The starting design is an 85-residue minibinder set against a chitinase from Grifola frondosa, whose sequence here may be a single domain.

Target sequence: MALAFLLSSKPFDQAAAWAALPADQRATIKSQYSSAGISIIVSAFGSTEEPTTQGVDPTSTANTMAQFVLNNGLDGIDVDYEDLDAMNAKNGAAEAWLTTFTQTLRTQLPKGQFILTHARQ

Starting binder: QRTLTAEVRPRNPGVEVGVRVLYDPATDIAYVLAPLRIPLRSGRERDFLMIVPIEMNGRDEATAVATFTDPDGRIRVFDVTVRLN

Structure prediction before any mutation:
Amino acid sequence: MALAFLLSSKPFDQAAAWAALPADQRATIKSQYSSAGISIIVSAFGSTEEPTTQGVDPTSTANTMAQFVLNNGLDGIDVDYEDLDAMNAKNGAAEAWLTTFTQTLRTQLPKGQFILTHARQ
Amino acid sequence: QRTLTAEVRPRNPGVEVGVRVLYDPATDIAYVLAPLRIPLRSGRERDFLMIVPIEMNGRDEATAVATFTDPDGRIRVFDVTVRLN
Repeated sequence: MALAFLLSSKPFDQAAAWAALPADQRATIKSQYSSAGISIIVSAFGSTEEPTTQGVDPTSTANTMAQFVLNNGLDGIDVDYEDLDAMNAKNGAAEAWLTTFTQTLRTQLPKGQFILTHARQ
Repeated sequence: QRTLTAEVRPRNPGVEVGVRVLYDPATDIAYVLAPLRIPLRSGRERDFLMIVPIEMNGRDEATAVATFTDPDGRIRVFDVTVRLN
């Protein structure tokens, strides 16, 4: 179950609403859903974001987003990368960006402890 | 025994909505938790959590209008009611 969206520059909409909750309320909500077998993750980017095309640094962005997951008690992150201009260039830039971004996320969000998924379009 | 219940009604069809509510007595705020199953234009369904904080201000019933913007950019609108029974 996802909070839409964590943008390259800031949390937005439900990601921002989650961060604005008192920490004890975040812990309570997470505990209730976890007891039902439901994880709470954040969804990154979305259709309005073009991080590769706009020259956003994948390493610094991944570190900021991993800290958001850790600091707000989330179970992980779903990477909803939709930079169509970079993908349609077919020069490997989108793949290289996502590889660096994902590897950097995993340095702070260990596999087996945190969910990391990629939305496929 | 007093209970806090909530209802979340989508204004447009096609969205499945769950409901849970948490109450913070220190602030008199009810947090309505609404899992949403959203059909996307791709044909896939995705599950999102919508969180609606409602200030009760000592009332036994409160209402709000909540909005959610989905990944396709569509705005979904919900009528939210919280009741203390």

Every structure, gain, loss and unchanged result below is computed rather than measured.

The binder's fourth strand pairs with the target's first, with backbone hydrogen bonds from binder D47 and L49 to target A2. Binder L49 rests against target M1, L3 and Y33, and binder I51 against target W18 and L21. The second and third strands cover a target helix running through Q25, I29 and Y33, while binder R46 forms salt bridges with target D78 and D80. Each mutant carries one or more binder swaps and is compared with the parent, the best design so far.

Problem: What does P25A do in a binder loop?

Solution: It is predicted to be neutral, and the parent stays. Neither proline nor alanine keeps a steady contact with the target, and the loop appears not to need proline's rigidity. Binder R46 loses a hydrogen bond to target S43 at no evident cost.

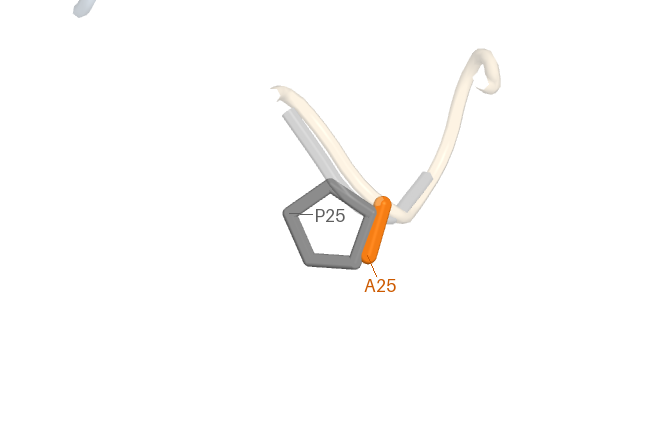
P25A, with no target residue near enough to draw; close-ups show old side chains in gray, new ones in orange and target residues in blue. Each close-up shows one of several predicted models, with close polar atoms joined by dashes; some don't hold up in repeat predictions, and the text doesn't count them.

Problem: How does M50T, on the fourth strand, fare?

Solution: It is predicted to be tolerated, but is not kept. Threonine sits against target Q14, which methionine only grazed, and binder P71 and G73 make new backbone hydrogen bonds with target S47. Binder F68 comes off target Q14, perhaps offsetting these gains.

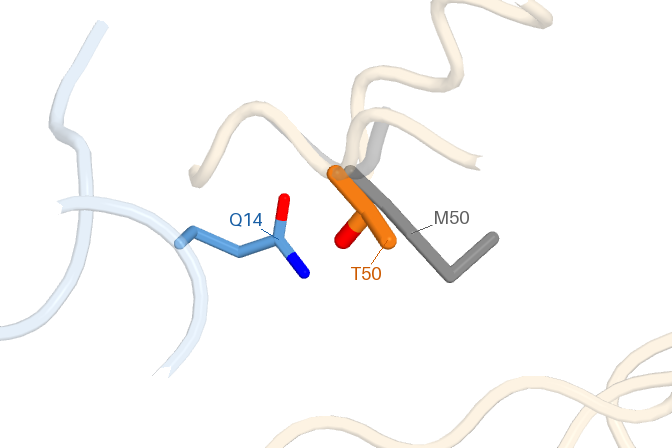
M50T beside target Q14.

Problem: What follows from L22E on the second strand?

Solution: Predicted binding is about the same, so leucine stays. Its packing on target T28 and I29 gives way to glutamate's contact and hydrogen bond with target Q32. This stretch of helix seems to accommodate either a greasy or a polar partner.

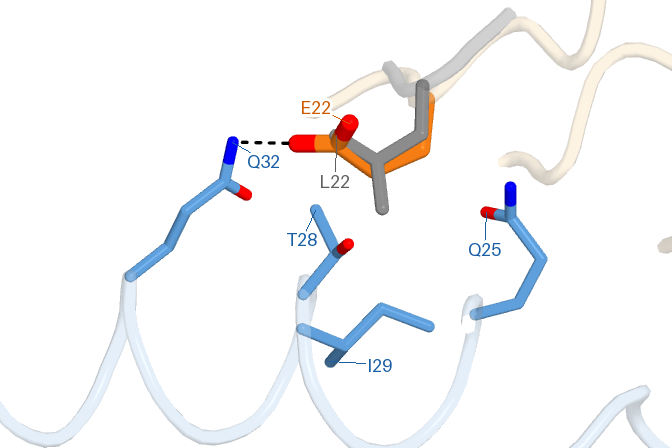
L22E with target Q25, T28, I29 and Q32.

Problem: What is the effect of D47W on the fourth strand?

Solution: The mutant matches the parent in silico and is set aside. Tryptophan adds packing on target M1 and keeps the backbone bond to target A2, which needs no particular side chain. Meanwhile, binder R46 loses its links to target S43 and D80.

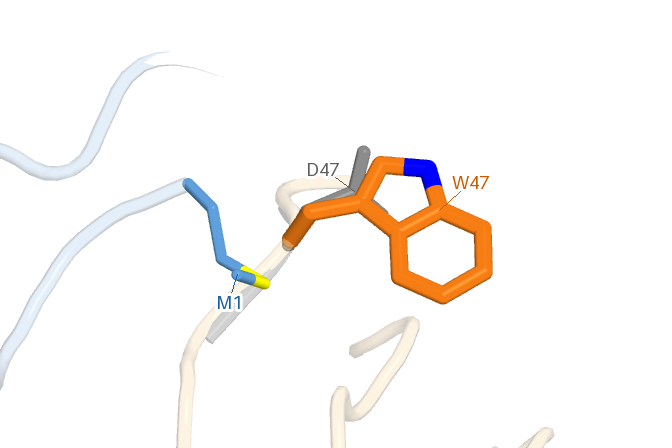
D47W next to target M1.

Problem: How does F68T, on the fifth strand, compare?

Solution: It is predicted to stabilize the complex, and this mutant becomes the parent. Phenylalanine lay against target Q14, whereas threonine hydrogen bonds to target D13. A small hydroxyl side chain plausibly suits this polar patch better than an aromatic ring. The gain comes even though binder R46 loses its bond to target S43 and binder R44 nears the like-charged target R120.

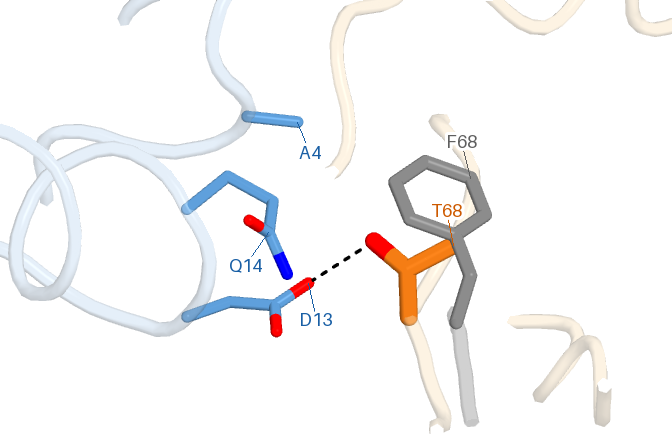
F68T with target A4, D13 and Q14.

Problem: What happens when R20I, F48W and I51V are combined?

Solution: They are predicted to be severely damaging and are dropped. In the parent, these positions lean on target Y33, on A2 and A4, and on W18 and L21, respectively. The mutant cannot be placed reliably. Tryptophan may crowd the paired strands, or valine may leave a gap, but no swap can be singled out.

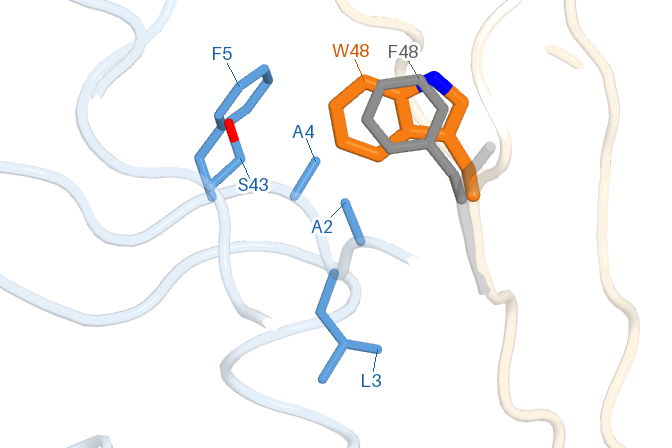
F48W with target A2, L3, A4, F5 and S43.

Problem: What does F48N do alone?

Solution: It is predicted to be neutral, leaving the parent unchanged. Phenylalanine covered target A2 and A4; asparagine touches target A4 and Q14 and hydrogen bonds to the A4 backbone and to D13. Binder T69 also meets target F12. However, binder D47 and T68 lose their bonds to target A2 and D13, so the exchange may simply balance.

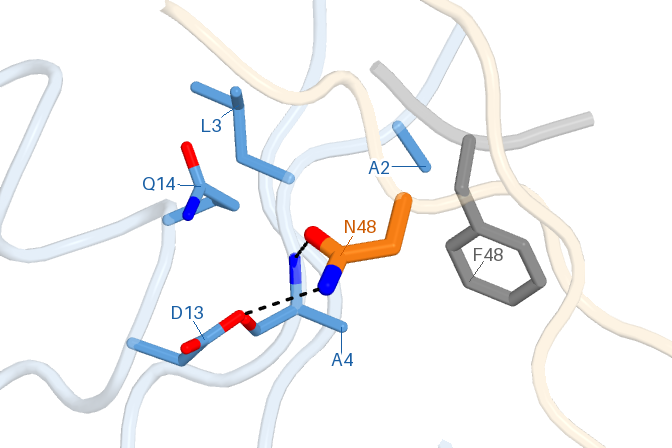
F48N with target A2, L3, A4, D13 and Q14.

Problem: How do D24R, L49I and M50V fare together?

Solution: Predicted binding is far weaker, and none is kept. In the parent, D24 skims target Q25, L49 nestles among target M1, L3 and Y33, and M50 meets target Q14. No dependable arrangement emerges for the mutant. Two adjacent beta-branched side chains might fit the central strand poorly, though the charge reversal could also matter.

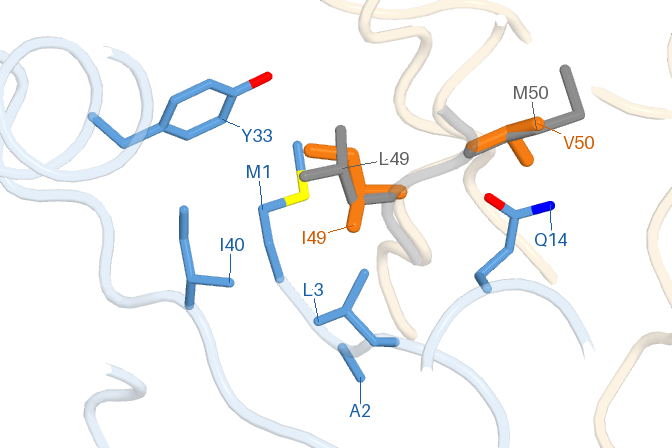
L49I and M50V with target M1, A2, L3, Q14, Y33 and I40.

Problem: What comes of R20M, L49F and D72F?

Solution: The mutant underperforms greatly in silico and is discarded. Binder R20 and L49 both bordered target Y33, while loop residue D72 brushed target S47. Changing two neighbours of that tyrosine could disturb its packing, but the new placement is too uncertain to tell.

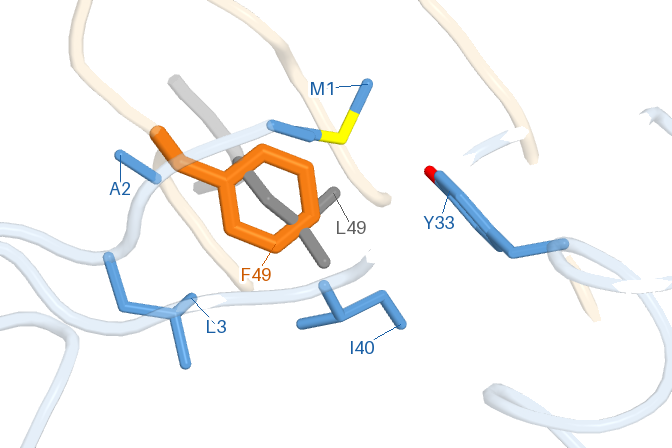
L49F with target M1, A2, L3, Y33 and I40.

Problem: What do V21H and Y23F do on the second strand?

Solution: The pair is predicted to be strongly deleterious, so the parent stands. Neither position holds a steady target contact before or after. Binder D24 gains a hydrogen bond to target Q25, and binder R44 no longer sits close to target R120. These contacts do not explain the loss.

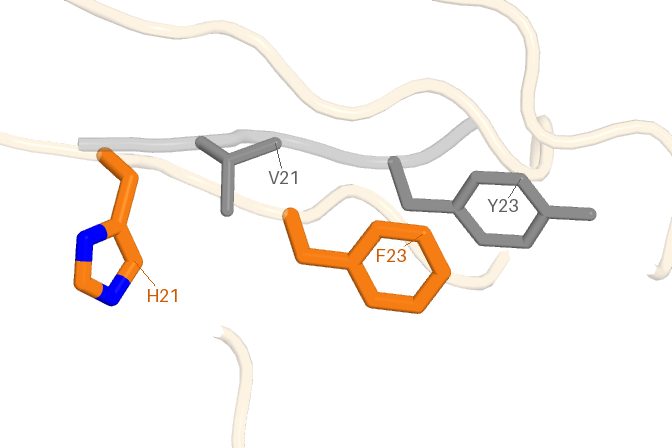
V21H and Y23F, with no target residue close enough to show.

Problem: And what of V21H by itself?

Solution: It is predicted to destabilize the complex and is not kept. Histidine just reaches target Q32, and binder D24 engages target Q25, so the cost may lie within the binder, where valine suits a strand well. The drop is smaller than with Y23F included, suggesting that Y23F adds harm in that pairing.

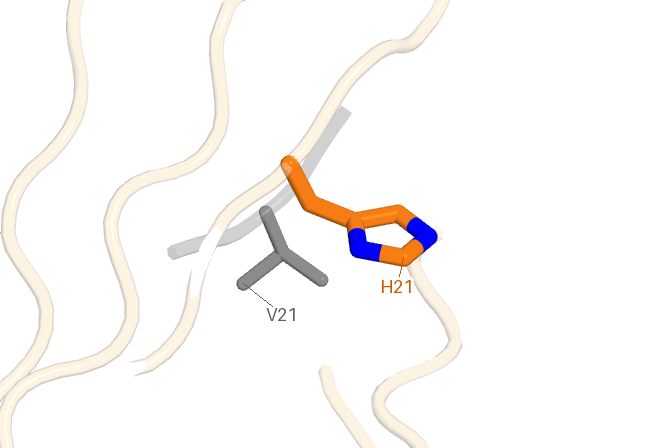
V21H, with no target residue within drawing range.

Problem: How does the parent respond to I51F with D70L?

Solution: Predicted binding is much weaker, and both swaps are dropped. Binder I51 fitted against target W18 and L21 while its backbone bonded to target Q14; binder D70 only grazed target F5. The mutant has no trustworthy pose. Phenylalanine may be too bulky here, although losing the aspartate could contribute.

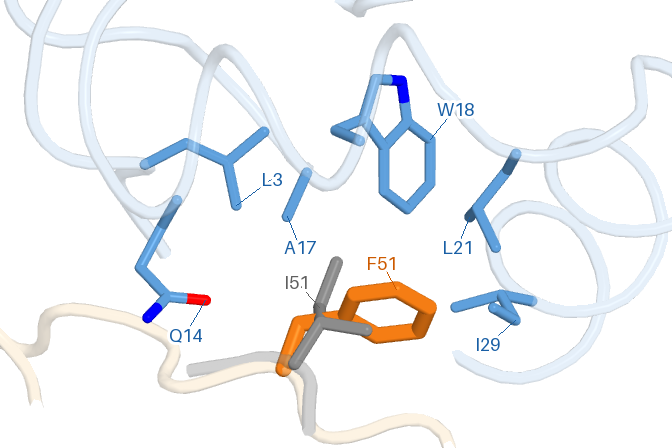
I51F with target L3, Q14, A17, W18, L21 and I29.

Problem: What is the result of D24G, R46A and T67F?

Solution: The trio is predicted to be highly damaging, and the parent remains. Alanine cannot make binder R46's salt bridge to target D78. The other two positions had only light contact, with target Q25 and with target D13 and Q14. With no reliable model of this complex, the lost bridge is just one possible cause.

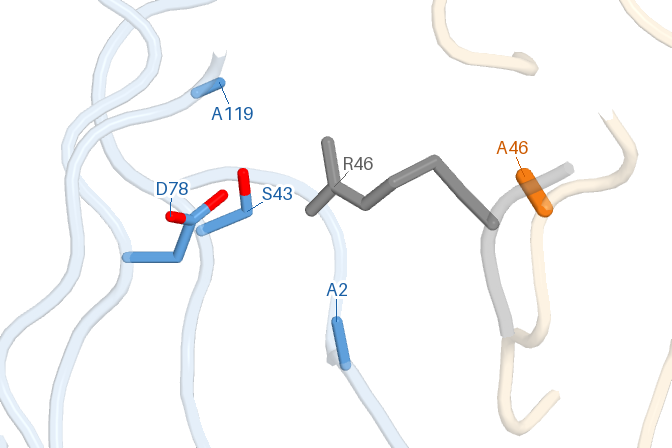
R46A with target A2, S43, D78 and A119.

Problem: What do P35D, R44N and A66G do together?

Solution: They are predicted to be advantageous, and all three pass into the new parent. On the third strand, aspartate keeps proline's packing on target M1 and Y33 and adds a hydrogen bond to that tyrosine. Asparagine at 44 removes a positive charge near target R120, probably easing repulsion. Position 66 has no steady contact either way. Binder L49, T67 and T69 also gain contacts with target I40, Q14 and F5, respectively. The credit belongs to the set.

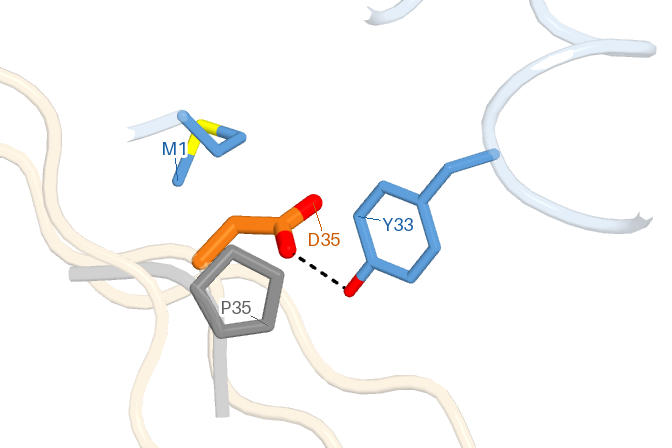
P35D with target M1 and Y33.

Problem: How does L36I combined with L49F turn out?

Solution: It is predicted to destabilize the complex greatly and is rejected. Position 36 skims target M1 with either side chain. Phenylalanine at 49 keeps leucine's partners and adds target W18 and I29, while binder D35 loses its packing on target Y33. More contact need not mean a better fit: the ring may wedge the surfaces apart, though L36I is not ruled out.

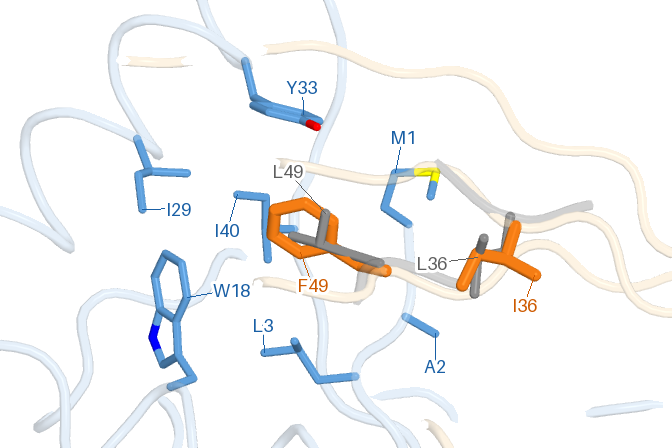
L49F and L36I with target M1, A2, L3, W18, I29, Y33 and I40.

Problem: What happens when F48N is paired with V82A?

Solution: The mutant outperforms the parent in silico and replaces it. Asparagine only brushes target M1, A2 and A4, giving up phenylalanine's packing, and position 82, on the sixth strand, has no steady contact before or after. Binder R46 trades its salt bridge with target D78 for a hydrogen bond to the backbone of target R120, and binder T69 loses contacts with target F5 and D13. These changes do not readily explain the gain. F48N was neutral in an earlier parent, but that does not establish V82A as the cause.

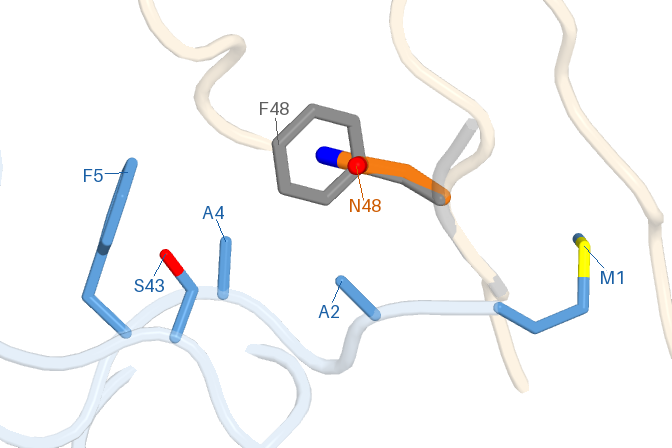
F48N with target M1, A2, A4, F5 and S43.

Problem: What is the effect of D47E with D70P?

Solution: The pair is predicted to be markedly deleterious, and the parent is retained. Glutamate preserves aspartate's contacts with target M1 and A2, and position 70 still grazes target F5. Binder V21 gains a backbone bond to target Q32, but binder R46 loses its bond to target R120 and binder L49 leaves target M1. Proline might distort the fifth strand, though it is not tested alone.

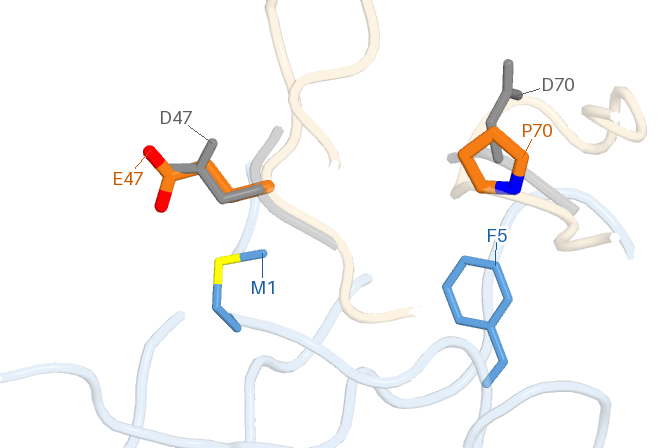
D47E and D70P with target M1 and F5.

The best design overall carries P35D, R44N, F48N, A66G, F68T and V82A. It far outperforms the starting design in silico, and its interface is predicted with confidence.

Final binder: QRTLTAEVRPRNPGVEVGVRVLYDPATDIAYVLADLRIPLRSGNERDNLMIVPIEMNGRDEATAVGTTTDPDGRIRVFDVTARLN

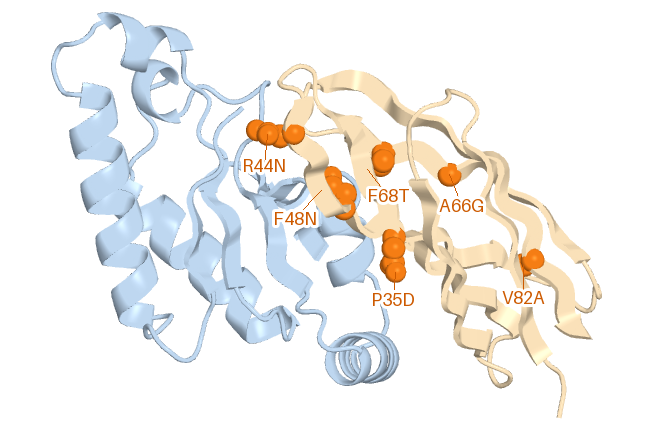
The whole final complex, with the target in pale blue, the binder in pale orange and side chains that differ from the start as orange spheres.

Against this target, the predictions favor a binder strand whose backbone pairs with target A2 through positions 47 and 49 and bonds to target Q14 through position 51. Medium aliphatic side chains appear to anchor it: binder L49 against target M1, L3 and I40, and binder I51 against target W18. Binder R20, L22, Y31 and L33 cover the neighbouring helical surface, with glutamate also tolerated at 22.

Around that core, the predictions favor small polar side chains. The clearest case is threonine at binder 68, facing target D13. Aspartate at binder 35 by target Y33 and an uncharged residue at binder 44 by target R120 are supported only as part of a group. Binder positions 25, 47, 48 and 50 each tolerate the single swap tried.

The predictions argue against histidine at binder 21, despite its minimal target contact. They also suggest caution in replacing binder R20, D24, R46, L49, I51 or D70: every mutant that does so fares far worse, although each carries other swaps too. Extra bulk in the core is best avoided, even when it adds contacts.